The starting design is an antibody Fv modelled against a peptidase S24/S26A/S26B/S26C domain-containing protein from Nitrospirota. All structures and binding outcomes here are computed, not measured in a laboratory.

Target sequence: MLLRTPPIKPERLGKANYFALRVRGDSMIGAGINEDDHVIVQQQETARNGDIVVALLGDETTVKFLRISGKELFLEAANPAYPPIPFTAKAHEPKILGRVVGLYRSIP

Starting design: VH: EVQLVESGGGLVQPGGSLRLSCAASGYTLSNSGIHWVRQAPGKGLEWVGYNYFSSGSTNYNEKFKGRFTISSDKSKNTAYLQMNSLRAEDTAVYYCSRSLLDGYLAYWGQGTLVTVSS VL: DIQMTQSPSSLSASVGDRVTITCRASQAIDDYLAWYQQKPGKAPKLLIYSASDLDTGVPSRFSGSGSGTDFTLTISSLQPEDFATYYCQEYYSNPWTFGQGTKVEIK

Structure prediction before any mutation:
Amino acid sequence: MLLRTPPIKPERLGKANYFALRVRGDSMIGAGINEDDHVIVQQQETARNGDIVVALLGDETTVKFLRISGKELFLEAANPAYPPIPFTAKAHEPKILGRVVGLYRSIP
Amino acid sequence: EVQLVESGGGLVQPGGSLRLSCAASGYTLSNSGIHWVRQAPGKGLEWVGYNYFSSGSTNYNEKFKGRFTISSDKSKNTAYLQMNSLRAEDTAVYYCSRSLLDGYLAYWGQGTLVTVSS
Amino acid sequence: DIQMTQSPSSLSASVGDRVTITCRASQAIDDYLAWYQQKPGKAPKLLIYSASDLDTGVPSRFSGSGSGTDFTLTISSLQPEDFATYYCQEYYSNPWTFGQGTKVEIK
């Protein structure tokens, strides 16, 4: 359970909750995020066009670009094999969990 | 299409209370910041505060601290503005507005008039 | 709190005129700046977000520019339906604030 709501405005940096997620799949390879990388996520409900976000889509999490054009919102992969995912469907509204702020890659 | 309809305005005496409602249709409010913005007759726009439906997070213009409460009911797709200890200077048209994830106010209702007068 | 100062407070113009409205923030707000149009008796309407991006359906005669503290809304060729009051608004930090408004009137 995420217990904190970060500020809507981006100038608040020092007191945020962070978590890490292990990446599954290749939808973000064009952004340099590979399978088995860990993304460092700042917990927040807001984001800007072009941010890399972690979103809950049904019962699964995904890492994607957020695209905002006027009143249109969608999630976009960094891999042309994956179609955009719109926010417009009432039954499938993605929930933003946070913004990716870092990347950790293990070297065995 | 997203539509926002405010209700609950009217005439109230100083010191009184009033609750405004903002009913939303055409979209769920879970990824929405619902803002309240007011406009006194013949004057400009003044931001009151917002509520973010998915978390219940609120933020207020400090000017209204302690007198106004913003809340929501996701099951009714409705946001509320509870106004207490009303004063004559609170007379205004109150708009609800919906921000998207970035924060600009993308959708606006048509407003509801609150008049505070003896 | 950030103060948003618009100028002019009002202006008179003719159809076809180029109109420029400025908005100054008391501190840097990057491009977290929106412009709204409001006609008498109506709610505000979003025109521009992120300082320069037009909302869907907004005519191309409207443009926005600026970053940091100084912002401009331009109407390249004023039309009869553009006579309204225009507001800038920062959404950079709480509390969010609007400029005082600029009324554009027919000459």

Numbering is sequential along each chain. H: and L: mark the antibody's heavy and light chains, and target residues have no prefix.

The third heavy-chain loop, CDR-H3, sets H:Leu101 against hydrophobic Leu66, Leu73, Phe87 and Ile96. The other heavy-chain loops reach Glu45, Glu93 and Pro94, while both chains meet Arg48, Gly70 and Lys71. Each trial modifies the reference, the best design so far.

## Trial 1

H:Asp102 forms a salt bridge with Arg48 and a backbone hydrogen bond with Ala47, and H:Ala106 touches Lys71. Is predicted binding lower or higher after changing H:Asp102 to Ile and H:Ala106 to Leu?

Much lower. No reliable pose emerges. Lost charge pairing or added bulk could be responsible.

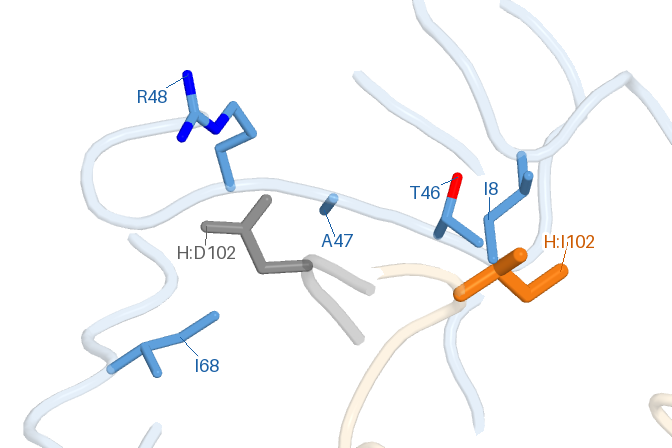
H:Asp102 to Ile, overlaid on the reference pose near Ala47 and Arg48, with the old side chain gray, the new one orange and target residues blue. Only one of the repeated predictions is pictured each time, with dashes for its possible hydrogen bonds; the description keeps to bonds found in a majority of the models.

## Trial 2

H:Phe53 has no lasting target contact, while H:Asp102 holds Ala47 and Arg48. What does changing H:Phe53 to Gly and H:Asp102 to Ile do to the complex's predicted strength?

It weakens it greatly. The antibody again cannot be placed with confidence. Besides the loss of the acid, a flexible glycine might loosen CDR-H2.

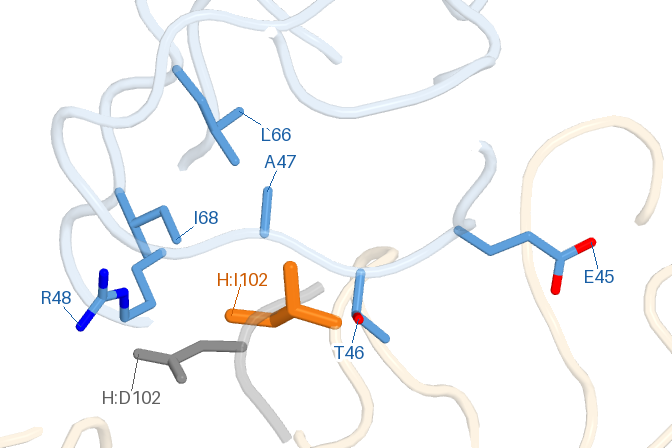
H:Asp102 to Ile near Thr46, Ala47 and Arg48.

## Trial 3

Weaker or stronger in the model: the binder with only H:Asp102 to Ile, replacing the partner of Ala47 and Arg48?

Weaker. The pose shifts, isoleucine only grazes Glu45 and Thr46, and hydrogen bonds to Glu45, Glu93 and Pro94 disappear. A hydrophobic side chain seems ill suited to this polar patch. The drop is smaller than before, suggesting that both earlier companion changes added harm.

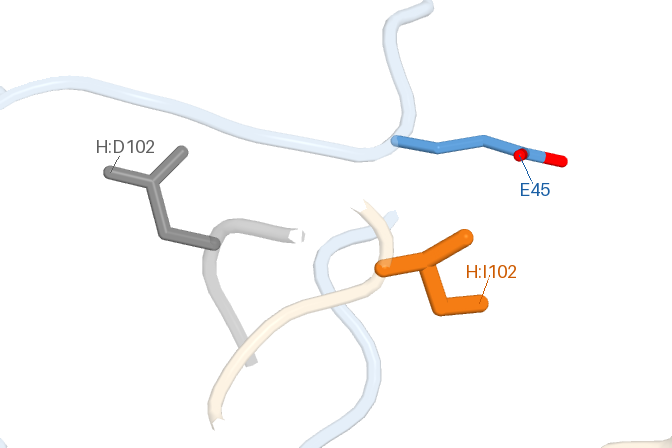
H:Asp102 to Ile near Glu45, with the old binder overlaid on the new pose.

## Trial 4

H:Gly103 makes no stable contact with the target. Would you expect H:Gly103 to Ser to destabilise the complex?

No, it is predicted to be stabilised, and this design becomes the reference. Serine rests against Ile68, and in a shifted pose H:Asn31 reaches Phe87, H:Tyr52 reaches Thr46 and H:Leu100 reaches Glu72. The new packing, perhaps with a less flexible loop, apparently outweighs losing the backbone bonds to Ala47 and the H:Asp102 salt bridge.

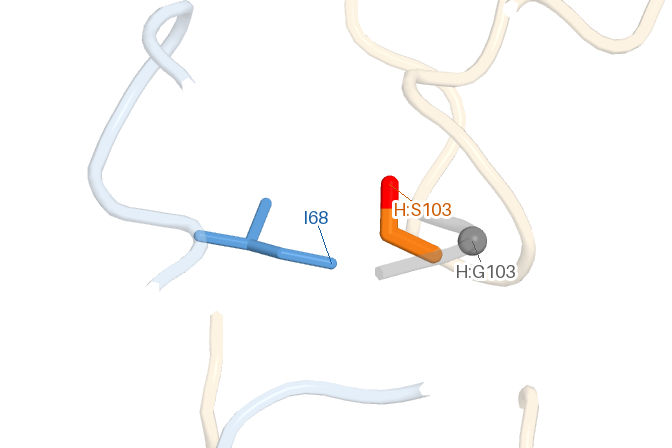
H:Gly103 to Ser beside Ile68, with the old binder overlaid on the new pose.

## Trial 5

H:Asp102 now hydrogen-bonds to Thr46. Does H:Asp102 to Phe raise, lower or preserve predicted binding?

It lowers it sharply. The ring lies against Thr46 but cannot replace the hydrogen bond, and the binder shifts, pulling H:Asn31 from Phe87 and Glu93. As with isoleucine, the position appears to need polarity.

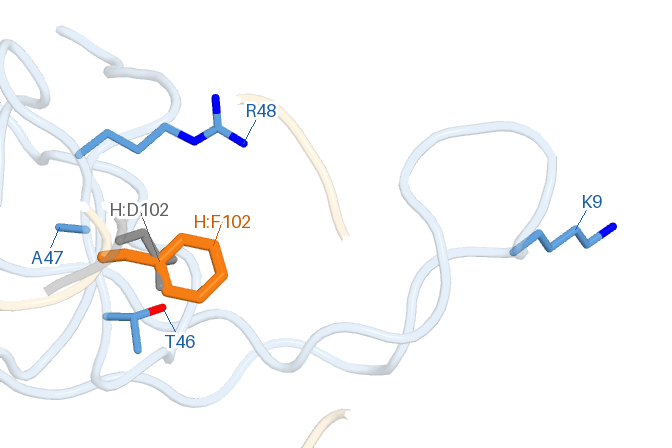
H:Asp102 to Phe near Thr46, Ala47 and Arg48.

## Trial 6

H:Ser103 touches Ile68, and H:Ala106 touches Lys71. What is the predicted consequence of changing H:Ser103 to Pro and H:Ala106 to Tyr?

Reduced binding. Tyrosine still meets Lys71, but proline leaves Ile68 and the pose moves. Proline may constrain the loop awkwardly, or tyrosine may crowd it; the pair cannot be separated.

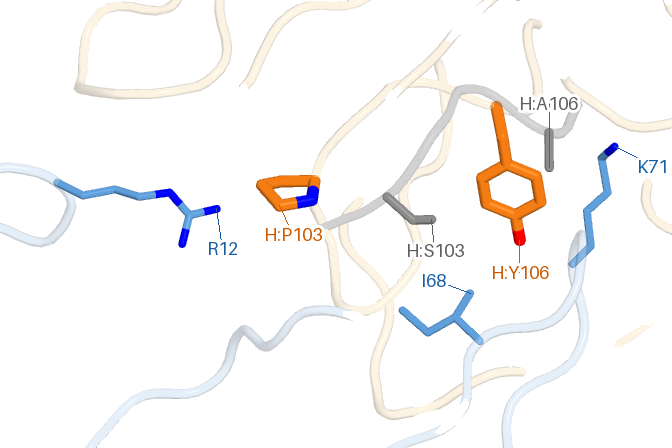
H:Ser103 to Pro and H:Ala106 to Tyr near Ile68 and Lys71.

## Trial 7

L:Asp55 forms a salt bridge with Lys71, whereas L:Asn94 has no regular partner on the target. Is computed binding lower or higher after changing L:Asp55 to Val and L:Asn94 to Asp?

Lower. Valine scarcely reaches Lys71, H:Ala106 loses that lysine too, and L:Asp94 finds no steady contact. The missing salt bridge is the likeliest cause, though it is not tested alone.

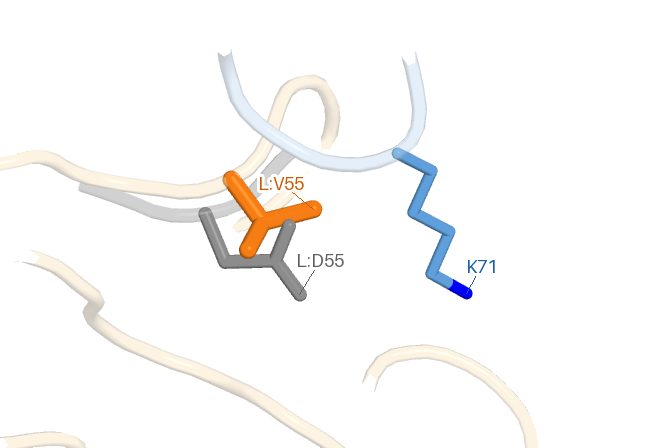
L:Asp55 to Val beside Lys71.

## Trial 8

H:Leu100 lies against Lys71, Glu72 and Leu73. H:Tyr104 covers Ile68 and Gly70, hydrogen-bonding to the latter's backbone. What does changing H:Leu100 to Tyr and H:Tyr104 to Ile do to predicted strength?

It weakens it severely, leaving no trustworthy pose. Tyrosine may be too large at H:100, and isoleucine has no hydroxyl to offer Gly70. Either could matter.

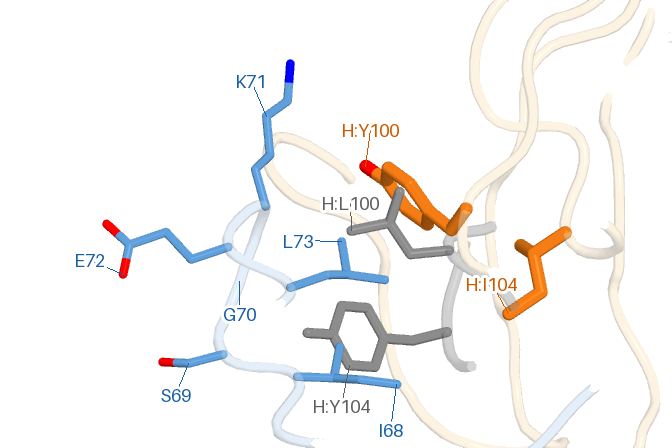
H:Leu100 to Tyr and H:Tyr104 to Ile beside the stretch from Ile68 to Leu73.

## Trial 9

H:Tyr52 packs against Glu45 and Thr46 and hydrogen-bonds to the Glu45 backbone. H:Ser57 also bonds to Glu45. Weaker or stronger in the model: the binder with H:Tyr52 to Asp and H:Ser57 to Asp?

Far weaker, with no dependable placement. The new acids probably repel Glu45, and the ring's packing surface is gone too.

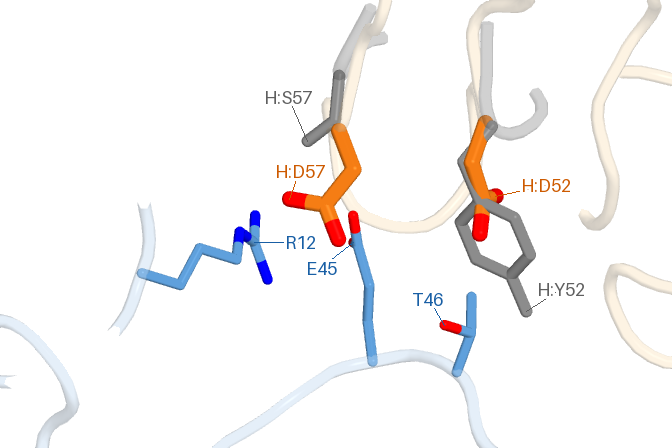
H:Tyr52 to Asp and H:Ser57 to Asp, overlaid on the reference pose near Glu45 and Thr46.

## Trial 10

L:Tyr92 hydrogen-bonds to Arg48 through its own backbone. Would you expect L:Tyr92 to Gln to destabilise the complex?

No, predicted stability stays about the same, and the reference stands. Glutamine keeps the bond, presumably because it needs no particular side chain. H:Asp102 regains its Arg48 salt bridge without evident benefit.

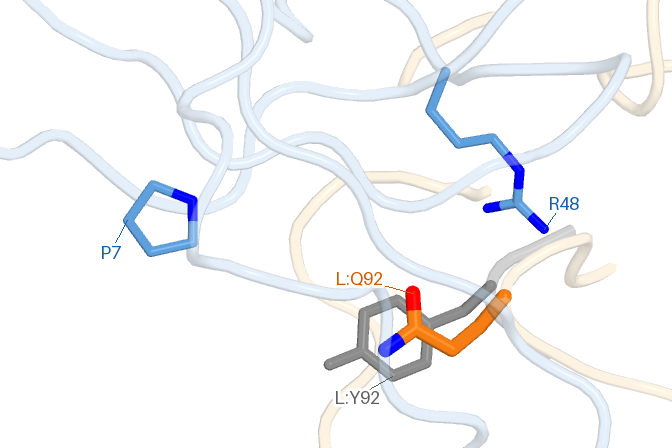
L:Tyr92 to Gln near Arg48.

## Trial 11

H:Tyr52 supplies packing against Glu45 and Thr46 and a bond to the Glu45 backbone. Does H:Tyr52 to Lys raise, lower or preserve computed binding?

It lowers it substantially. Lysine forms a salt bridge with Glu45, but the pose shifts, H:Ser55 loses its bond to Glu45, and H:Asp102 lands near that same acid. Together with trial 9, this suggests that tyrosine's shape and hydrogen bond matter more than charge.

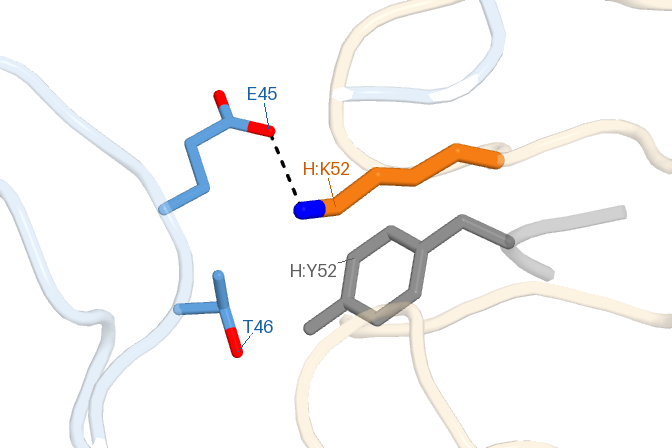
H:Tyr52 to Lys beside Glu45 and Thr46.

## Trial 12

H:Tyr27 has no persistent target contact, and H:Ser30 hydrogen-bonds to Glu93. What is the predicted consequence of changing H:Tyr27 to Val and H:Ser30 to Arg?

Enhanced binding, and both changes join H:Ser103 in the new reference. Arginine lies along Glu93 and bonds to its backbone, while valine stays off the target. The longer, positive side chain plausibly suits this acidic spot, but valine could contribute by reshaping the loop.

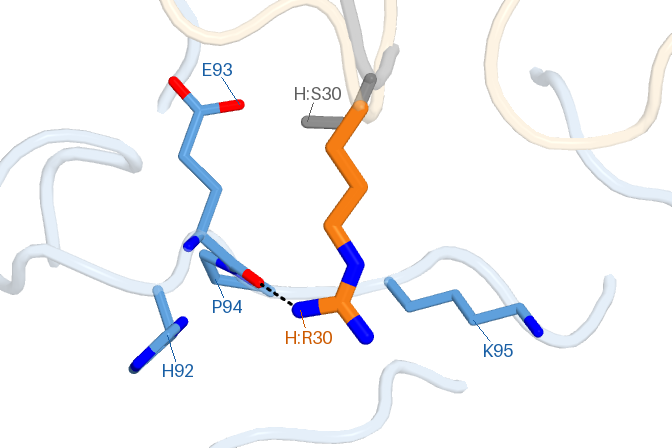
H:Ser30 to Arg near His92, Glu93 and Pro94.

## Trial 13

H:Ser57 bonds to Glu45, and H:Leu101 nestles against Thr46, Leu66 and Leu73. Is predicted binding lower or higher after changing H:Ser57 to Asn and H:Leu101 to Phe?

Lower. Asparagine keeps the bond and phenylalanine additionally reaches Phe87 and Ile96, but H:Asp102 loses Thr46. The ring may gain its contacts by displacing its neighbour.

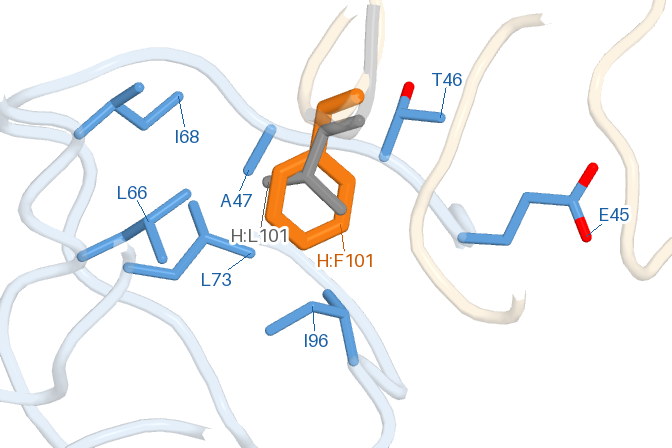
H:Leu101 to Phe near Thr46, Leu66, Leu73 and Ile96.

## Trial 14

H:Arg30 lies along Glu93 and bonds to its backbone, while H:Leu101 touches Thr46, Leu66 and Leu73. What does changing H:Arg30 to Ser and H:Leu101 to Phe do to modelled strength?

It weakens it. Serine bonds to Glu93, but H:Asn31 loses Pro94. Phenylalanine again reaches further while H:Asp102 loses Thr46, a repeat that casts suspicion on the ring without isolating it.

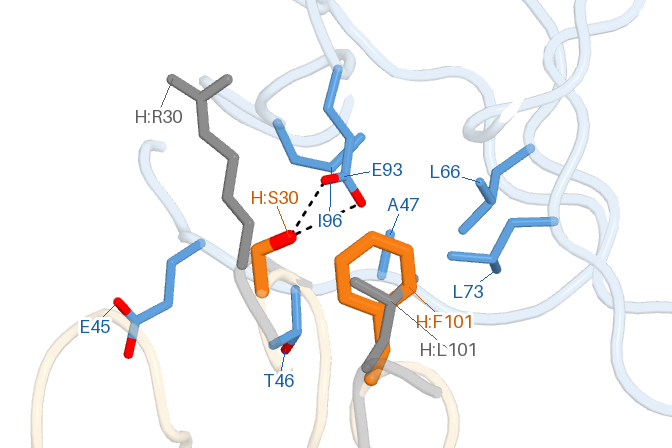
H:Arg30 to Ser and H:Leu101 to Phe near Glu93, Thr46, Leu66 and Leu73.

## Trial 15

L:Tyr32 rests against Arg48. Weaker or stronger in the model: the binder with L:Tyr32 to Leu?

Neither, so the reference is kept. Leucine makes the same contact, suggesting that an aromatic ring is unnecessary here.

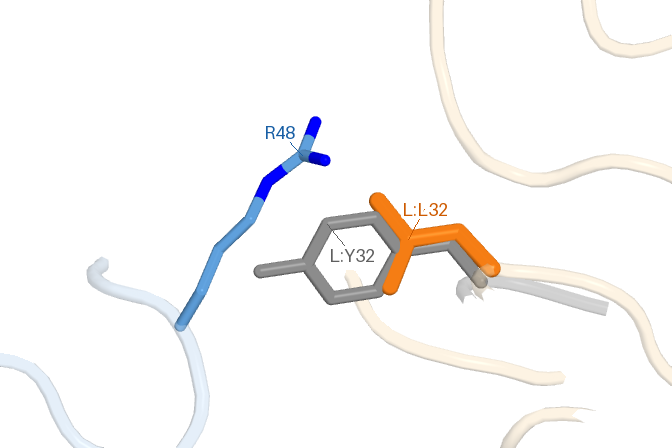
L:Tyr32 to Leu beside Arg48.

## Trial 16

H:Leu101 sits against Thr46, Leu66 and Leu73, and the L:Tyr92 backbone bonds to Arg48. Would you expect H:Leu101 to Trp with L:Tyr92 to Gln to destabilise the complex?

Yes, it is predicted to be greatly destabilised. Glutamine keeps its bond, and tryptophan extends to Ile68, Phe87 and Ile96. H:Arg30 gains a salt bridge with Glu93, but bonds to the backbones of Glu45, Glu93 and Pro94 vanish. Since the glutamine change was neutral on an earlier reference, tryptophan's bulk is the probable cause.

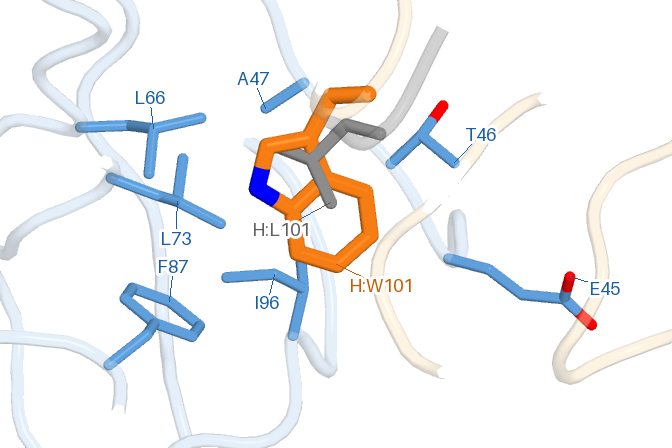
H:Leu101 to Trp near Thr46, Leu66, Leu73, Phe87 and Ile96.

## The design and its target

The best design is that of trial 12, carrying H:Tyr27 to Val, H:Ser30 to Arg and H:Gly103 to Ser. It is predicted to bind far better than the start, with moderate confidence in the modelled interface.

Final design: VH: EVQLVESGGGLVQPGGSLRLSCAASGVTLRNSGIHWVRQAPGKGLEWVGYNYFSSGSTNYNEKFKGRFTISSDKSKNTAYLQMNSLRAEDTAVYYCSRSLLDSYLAYWGQGTLVTVSS VL: DIQMTQSPSSLSASVGDRVTITCRASQAIDDYLAWYQQKPGKAPKLLIYSASDLDTGVPSRFSGSGSGTDFTLTISSLQPEDFATYYCQEYYSNPWTFGQGTKVEIK

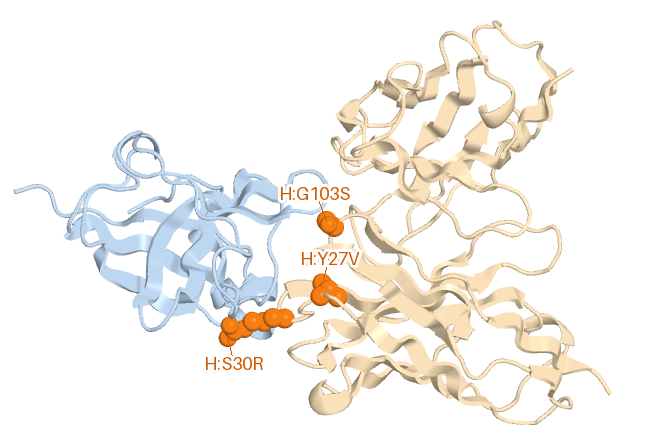
The final complex, with the target pale blue, the binder pale orange and the changed side chains as orange spheres.

The predictions favor a CDR-H3 with leucines at H:100 and H:101 against the Leu66 and Leu73 surface, polar aspartate at H:102 for Thr46 and Arg48, serine at H:103, and tyrosine at H:104 for Gly70. Around it, they favor H:Tyr52 and neutral hydrogen-bond donors at H:55 and H:57 for Glu45, L:Asp55 opposite Lys71, and H:Arg30, tested together with H:Val27, beside H:Asn31 at Glu93. L:32 and L:92 each tolerate the substitution tried.

The predictions argue against hydrophobic residues at H:102 and either charge at H:52. On the evidence of paired changes, they also discourage larger side chains at H:101 and H:106 and proline at H:103. An added contact or salt bridge appears worthwhile only when the surrounding interface can accommodate it.